# Minibinder swaps against Pyrobaculum neutrophilum uS4

This site on small ribosomal subunit protein uS4 from Pyrobaculum neutrophilum mixes lysines, arginines and glutamates with aromatic and aliphatic side chains. The chemical problem for a two-helix minibinder was to cover the nonpolar surface without leaving nearby charges cut off from water and unpaired.

Target sequence: MGGLKKPKKKYLAGKPKKIWNKQLLLEELQLMGEYGLRNKKELWLARAHLKWIVRRARSLLSMTAEERAPLELPFKEKLYKMGFIEDPNVPLDRVLSLDVRAILERRLQTIVYRMGLAKSIYHARQLIVHGHIAVAGRRVSSPGFLVPRELEDKISLIQ

Starting binder: SLERIARAAESLMREIVAEAREVVQIGRRQLADKEDPIDPRIVHTYVETALGFLRDEYDSARRAYDDAMRRMQ

Structure prediction before any mutation:
Amino acid sequence: MGGLKKPKKKYLAGKPKKIWNKQLLLEELQLMGEYGLRNKKELWLARAHLKWIVRRARSLLSMTAEERAPLELPFKEKLYKMGFIEDPNVPLDRVLSLDVRAILERRLQTIVYRMGLAKSIYHARQLIVHGHIAVAGRRVSSPGFLVPRELEDKISLIQ
Amino acid sequence: SLERIARAAESLMREIVAEAREVVQIGRRQLADKEDPIDPRIVHTYVETALGFLRDEYDSARRAYDDAMRRMQ
Repeated sequence: MGGLKKPKKKYLAGKPKKIWNKQLLLEELQLMGEYGLRNKKELWLARAHLKWIVRRARSLLSMTAEERAPLELPFKEKLYKMGFIEDPNVPLDRVLSLDVRAILERRLQTIVYRMGLAKSIYHARQLIVHGHIAVAGRRVSSPGFLVPRELEDKISLIQ
Repeated sequence: SLERIARAAESLMREIVAEAREVVQIGRRQLADKEDPIDPRIVHTYVETALGFLRDEYDSARRAYDDAMRRMQ
């Protein structure tokens, strides 16, 4: 062992990654518990959705008002139809501040729970996975299916 | 101006195509990860939903582009 370099103790010095990673980890654990996510990748997919929505809002804001005019309302109307915003006329600046919860609230699992069809967010997941939930008369077995506003009142139990 | 509107719409269409490719690649990476597998149904519905949204946006940008080009003629 005489020829080996010193241990890498100095890589462990200074600001531990754990402190700022700890805050991110706690947020992930909270969201996973709150929305009944089984895998943190489900959260990452929701964040990926949010990322391109925010990127689009930035692209539109970088345009002049004339350039933006034919493009802005269709984008915001789609966000409204998906339930990500409460008003299709909200300023684009408000879209930039959307939180990942705006996406997670539209998951079929979340909506089944909020409607009272399930006693817990986990029970909602079980109902969906086992094929007991229909959307517009069709069985949907993905807990992560994002429910548009127009389909909210068409969610039902299948016996 | 109409030329600026057409350029902005075209730039947006290119951005949307790039984002659609990113969506597909995210889905592929999620399905390929065997150490922490995710339910494939969740990945498939993510990809379908995102691509549907991006297609609608592309169609809107395409219509804005076509209208601007037509009016310049």

All structures and outcomes here were computed predictions, not experimental measurements. At each step, a script applied one or more swaps to the best design so far, called the incumbent.

## Step 1: A64V

A64V left the ranking about level and was not kept. On binder helix 2, alanine had rested against the target's P70, and valine also reached L71. That extra nonpolar contact came alongside lost salt bridges to the target's E67 and R55.

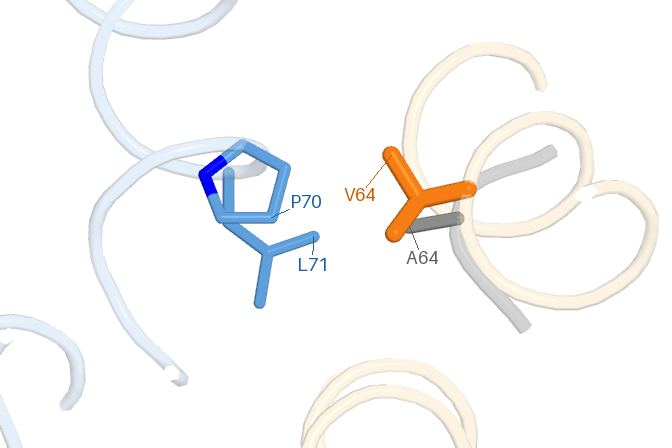
A64V beside target P70 and L71, with the old side chain gray, the new one orange and target residues blue. Each close-up shows one of several predicted models, with close polar atoms joined by dashes; some don't hold up in repeat predictions, and the text doesn't count them.

## Step 2: A50W, F53V and E57V

Together, A50W, F53V and E57V made a far poorer predicted binder, and the incumbent stayed. All lay on helix 2. Where alanine had only grazed the target, tryptophan hydrogen-bonded to its H49 and pressed against W52, I53, F84 and L146. However, V53 lost phenylalanine's contacts with target W52, F75 and L79, and V57 gave up the salt bridge to target R56. Those losses may have outweighed the new contacts, or the tryptophan may have crowded the interface.

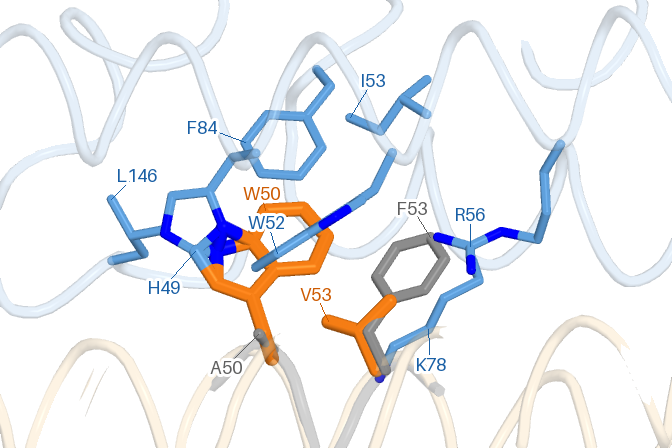
F53V and A50W among target H49, W52, K78, F84 and L146.

## Step 3: E19D, V23A and Q30L

With E19D, V23A and Q30L, predicted affinity rose slightly, and the variant became the incumbent. Along helix 1, the shorter D19 kept the salt bridges to target R55 and R56 while adding contact with W52. A23 also met target W52, where valine had made no steady contact, and L30 reached target W44 as well as K41 and L45. Better nonpolar coverage with the charge pairs intact plausibly helped, though no single swap could be credited.

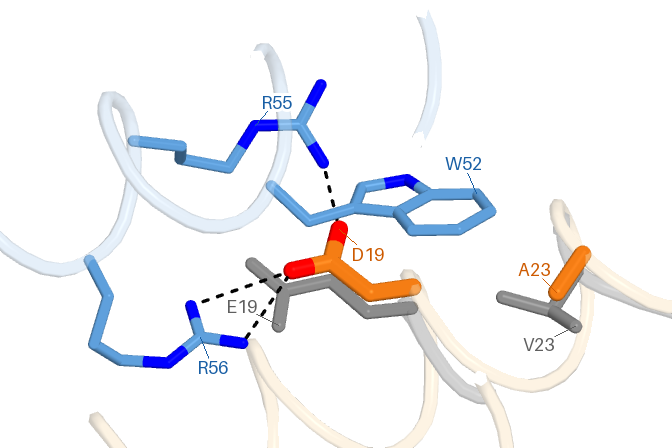
E19D and V23A near target W52, R55 and R56.

## Step 4: S1R, I5Y and A64Y

The variant carrying S1R, I5Y and A64Y probably ranked worse and was dropped. At the binder's N-terminus, R1 replaced a backbone hydrogen bond to target E66 with a salt bridge. Y5 and Y64 added hydrogen bonds to the target backbone at E66 and P70, respectively. Farther along helix 1, packing against target R55, R56 and W44 diminished, so the added bulk may have unsettled the fit.

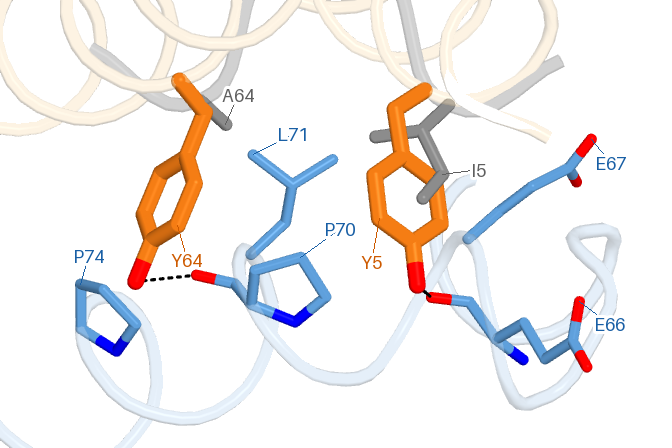
A64Y and I5Y with target E66, E67, P70 and L71.

## Step 5: L54F

L54F gave a slightly better predicted binder and was carried forward. In the incumbent, this helix 2 leucine had only brushed target R56, whereas phenylalanine lay against target W52. The larger, aromatic side chain likely covered the indole ring well enough to offset the lost contact between binder E57 and target F75.

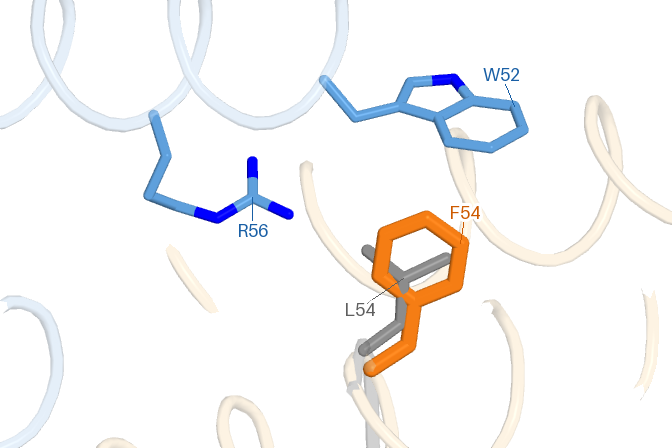
L54F next to target W52 and R56.

## Step 6: Y46F and T49Q

Predicted affinity rose with Y46F and T49Q, and both joined the incumbent. On helix 2, Y46 had touched target L45 and G144 and hydrogen-bonded to R107. Lacking the hydroxyl, F46 settled among target L45, A48, H49 and W52. Q49 kept threonine's contact with target L146, added F145 and hydrogen-bonded to the L146 backbone. Either a better-seated ring or glutamine's longer reach could have supplied the gain.

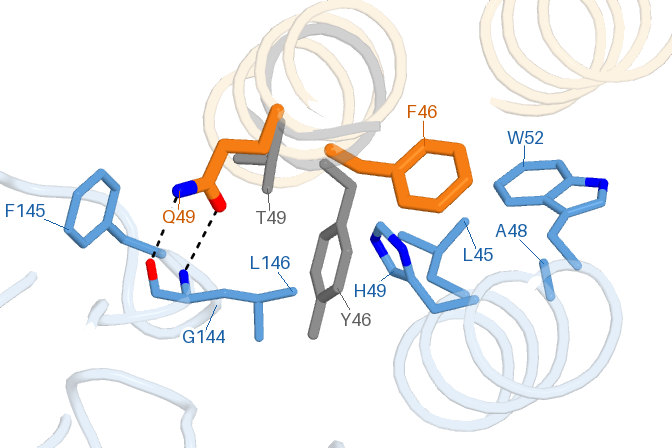
Y46F and T49Q amid target L45, A48, H49, W52, F145 and L146.

## Step 7: D19W and E22H

Pairing D19W with E22H ranked worse, so neither was kept. On helix 1, W19 lay against target K51, W52 and R55 but could not replace aspartate's salt bridges to R55 and R56. H22 lost glutamate's salt bridge to target K51 and only skimmed W52. Removing negative charge opposite this basic patch was a likely cause.

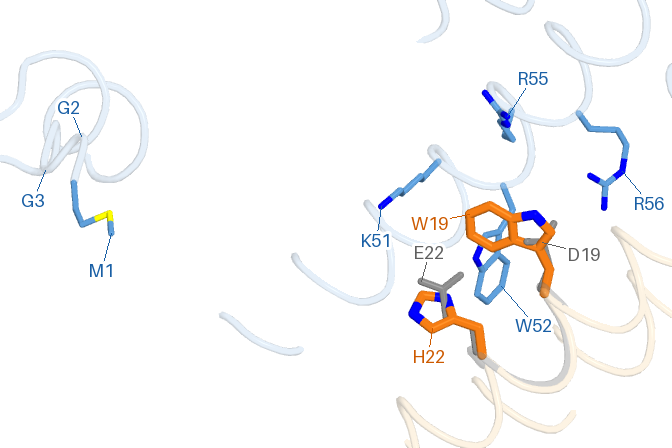
D19W and E22H facing target K51, W52, R55 and R56.

## Step 8: I5H and R41Y

I5H with R41Y made no clear difference to predicted affinity, and the incumbent stood. H5 stayed against target E66 and added a hydrogen bond to its backbone. On helix 2, Y41 traded arginine's hydrogen bond to the target's V129 backbone for packing against S141 and S142. Gains and losses may have cancelled.

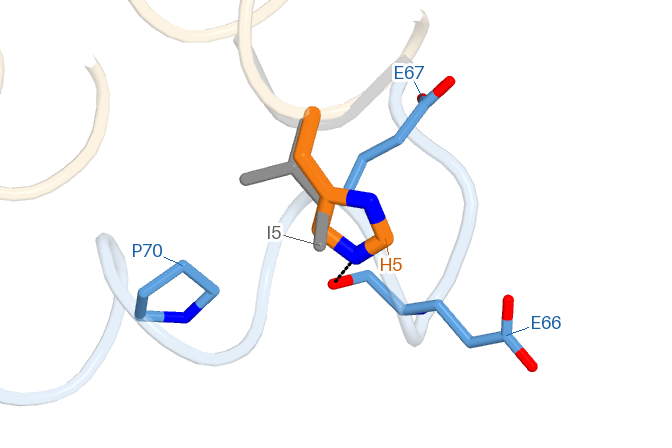
I5H alongside target E66, E67 and P70.

## Step 9: R4S

R4S ranked about the same and was not adopted. Early in helix 1, arginine had leaned on target E67 without forming a salt bridge in the incumbent. Serine kept the contact and added a hydrogen bond, suggesting that the positive charge was dispensable.

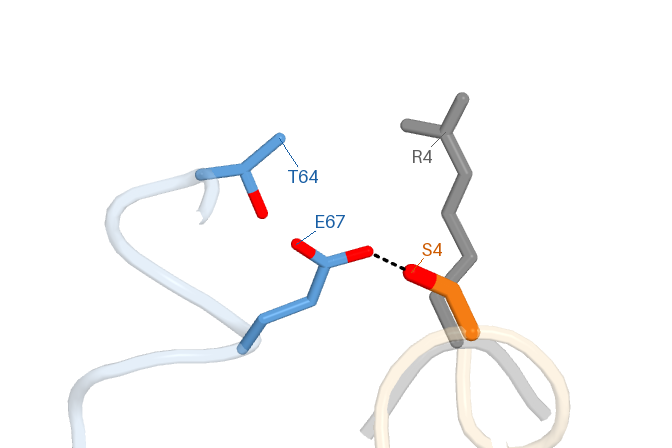
R4S near target T64 and E67.

## Step 10: I16A, R29E and F46Y

Predicted affinity fell slightly with I16A, R29E and F46Y, leaving the incumbent in place. A16 largely withdrew from target R56, while E29 found hydrogen bonds to the target backbone at Y11 and L12, where arginine had made no lasting contact. Y46 hydrogen-bonded to the backbone of target L45 but lost A48 and H49. The new polar contacts apparently did not repay the lost packing, although no swap was isolated.

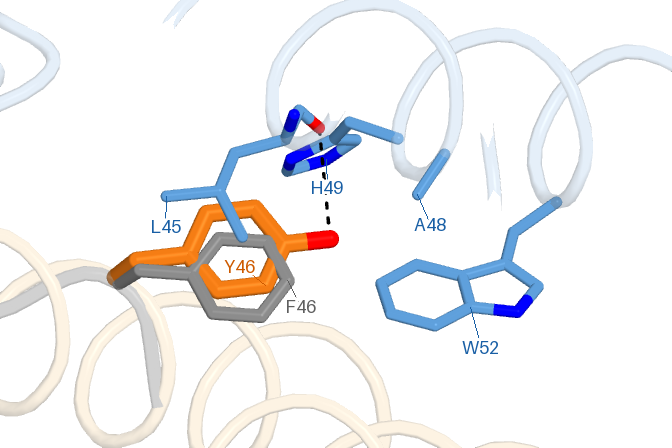
F46Y with target L45, A48, H49 and W52.

## Step 11: R4G, F53M and S60A

Combining R4G, F53M and S60A produced a comparable predicted binder, which was not kept. G4 nearly lost touch with target E67, and A60 made firmer contact with target P74 than serine had. M53 met target K78 and M82 just as phenylalanine did, suggesting that a long nonpolar side chain could serve there without a ring.

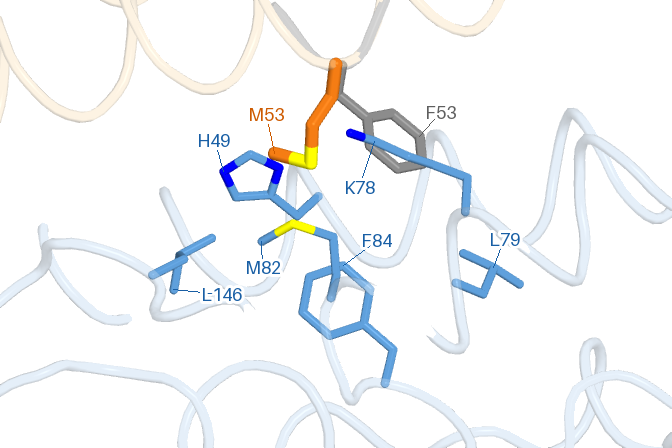
F53M among target K78, L79, M82 and F84.

## Step 12: L12I, I16H and D19W

The helix 1 swaps L12I, I16H and D19W ranked slightly worse and were discarded. I12 added contact with target M63, and H16 exchanged packing against target R56 for a hydrogen bond to it. W19 touched target W52, R55 and R56 but again forfeited the salt bridges. As in step 7, covering the arginines seemed a poor substitute for pairing their charges.

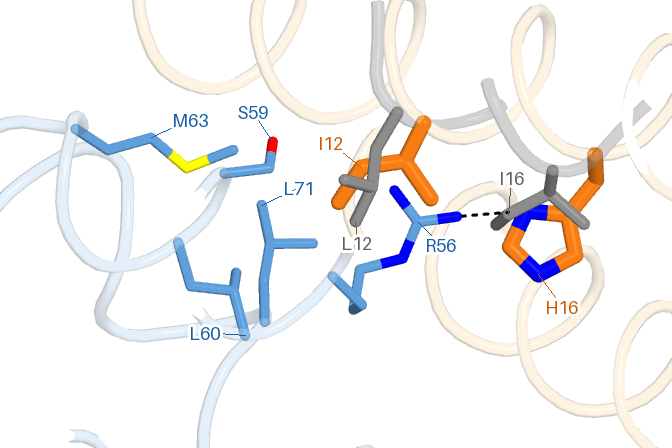
L12I and I16H beside target R56, S59, M63 and L71.

## Step 13: A8I

Predicted affinity held steady with A8I, so alanine stayed. The larger side chain on helix 1 met the same target residues, M63 and E67. It reached no new partner, which may be why the bulk brought no benefit.

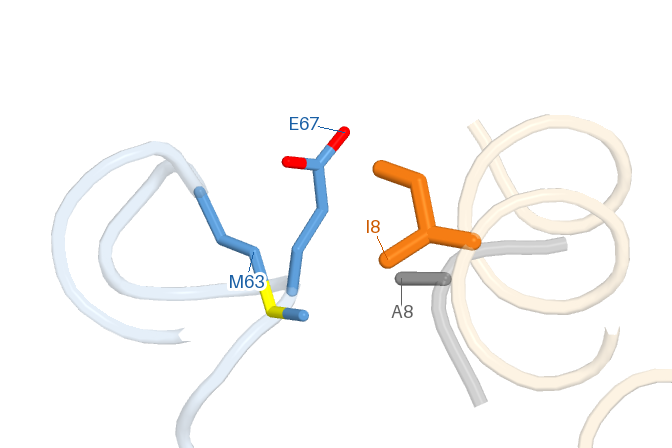
A8I next to target M63 and E67.

## Step 14: Q49E

Q49E roughly tied with the incumbent and was not retained. Like glutamine, glutamate lay against target F145 and L146 and hydrogen-bonded to the L146 backbone. Shape and reach therefore appeared to matter more than charge beside this loop.

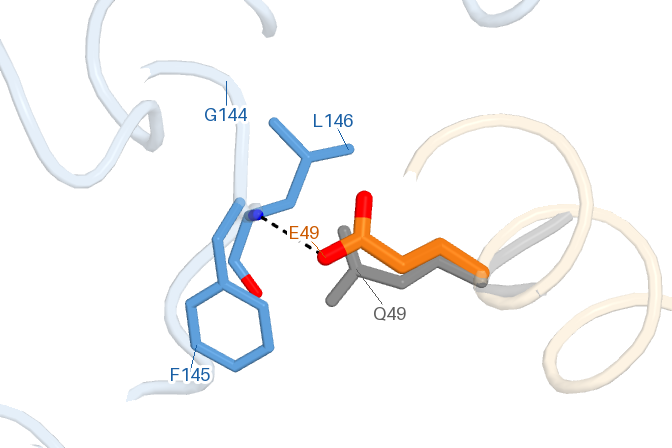
Q49E by target G144, F145 and L146.

## Step 15: R4G

On its own, R4G scarcely moved the ranking, and the incumbent remained. Glycine gave up most of arginine's contact with target E67. Consistent with steps 9 and 11, this side chain seemed to contribute little.

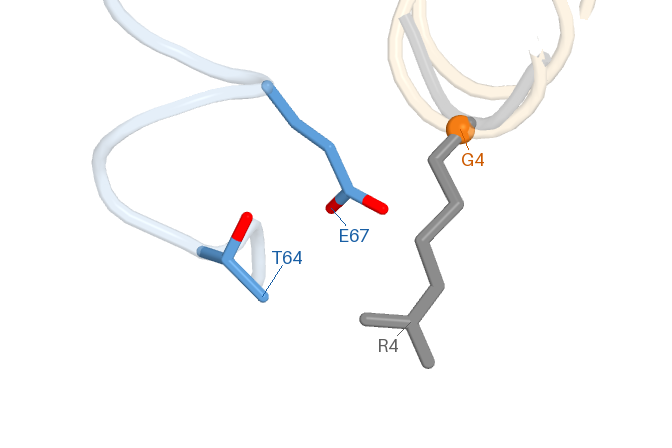
R4G with target T64 and E67.

## Step 16: E22H

E22H alone left predicted affinity essentially unchanged and was not kept. Histidine lost the salt bridge to target K51 but preserved the packing and hydrogen bond with W52. This pointed to D19W, alone or in combination with H22, as the liability in step 7.

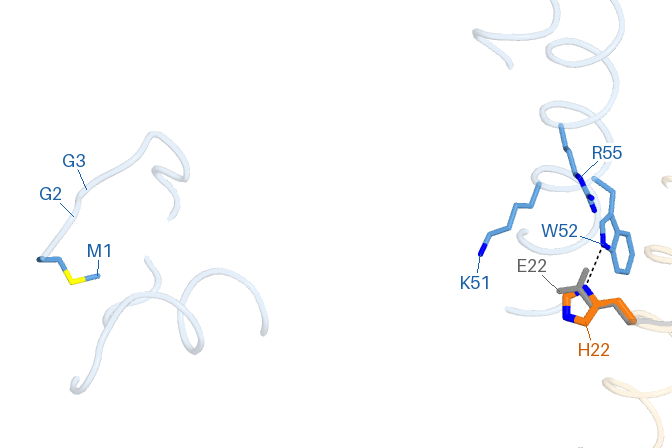
E22H near target K51, W52 and R55.

## The design with E19D, V23A, Q30L, Y46F, T49Q and L54F

The best design was the incumbent from step 6, which also carried the swaps from steps 3 and 5. It ranked far better than the start, and its interface was predicted with confidence.

Final binder: SLERIARAAESLMREIVADAREAVQIGRRLLADKEDPIDPRIVHTFVEQALGFFRDEYDSARRAYDDAMRRMQ

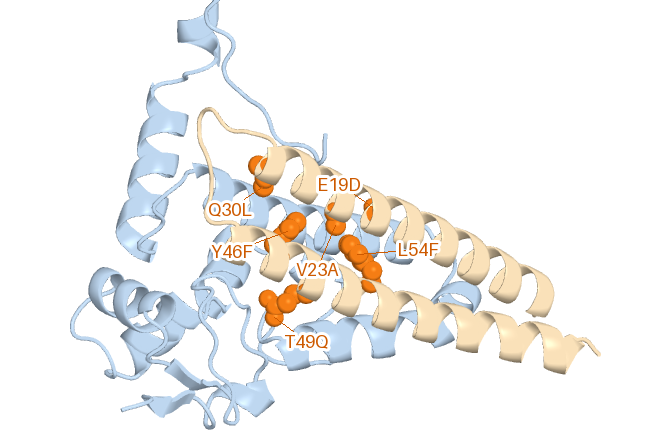
The final complex, with the target pale blue, the binder pale orange and side chains that differ from the start as orange spheres.

## What the predictions favored

The predictions favored nonpolar coverage of the target's L45, A48, H49 and W52. Binder F46 and F54 supplied rings from helix 2, with A23, I26 and L30 alongside from helix 1. Among the retained swaps, only L54F showed its benefit in isolation.

Beside that surface, the preferred designs paired acids with the target's basic residues: binder D19 with R55 and R56, and binder E15 and E57 with R56. Position 49 accepted glutamine or glutamate reaching the target's L146 backbone. Position 53 accepted phenylalanine or methionine against target K78 and M82, and position 22 accepted glutamate or histidine against target W52. Single swaps at binder positions 4, 8 and 64 made little difference.

The changes to avoid all came from combined swaps, so their individual costs remained inferences. The predictions disfavored designs that replaced the acid at 19 with tryptophan, trimmed I16 while restoring the hydroxyl at 46, or put tryptophan at 50 with valines at 53 and 57. Adding bulk at 1, 5 and 64 together was probably unfavorable too.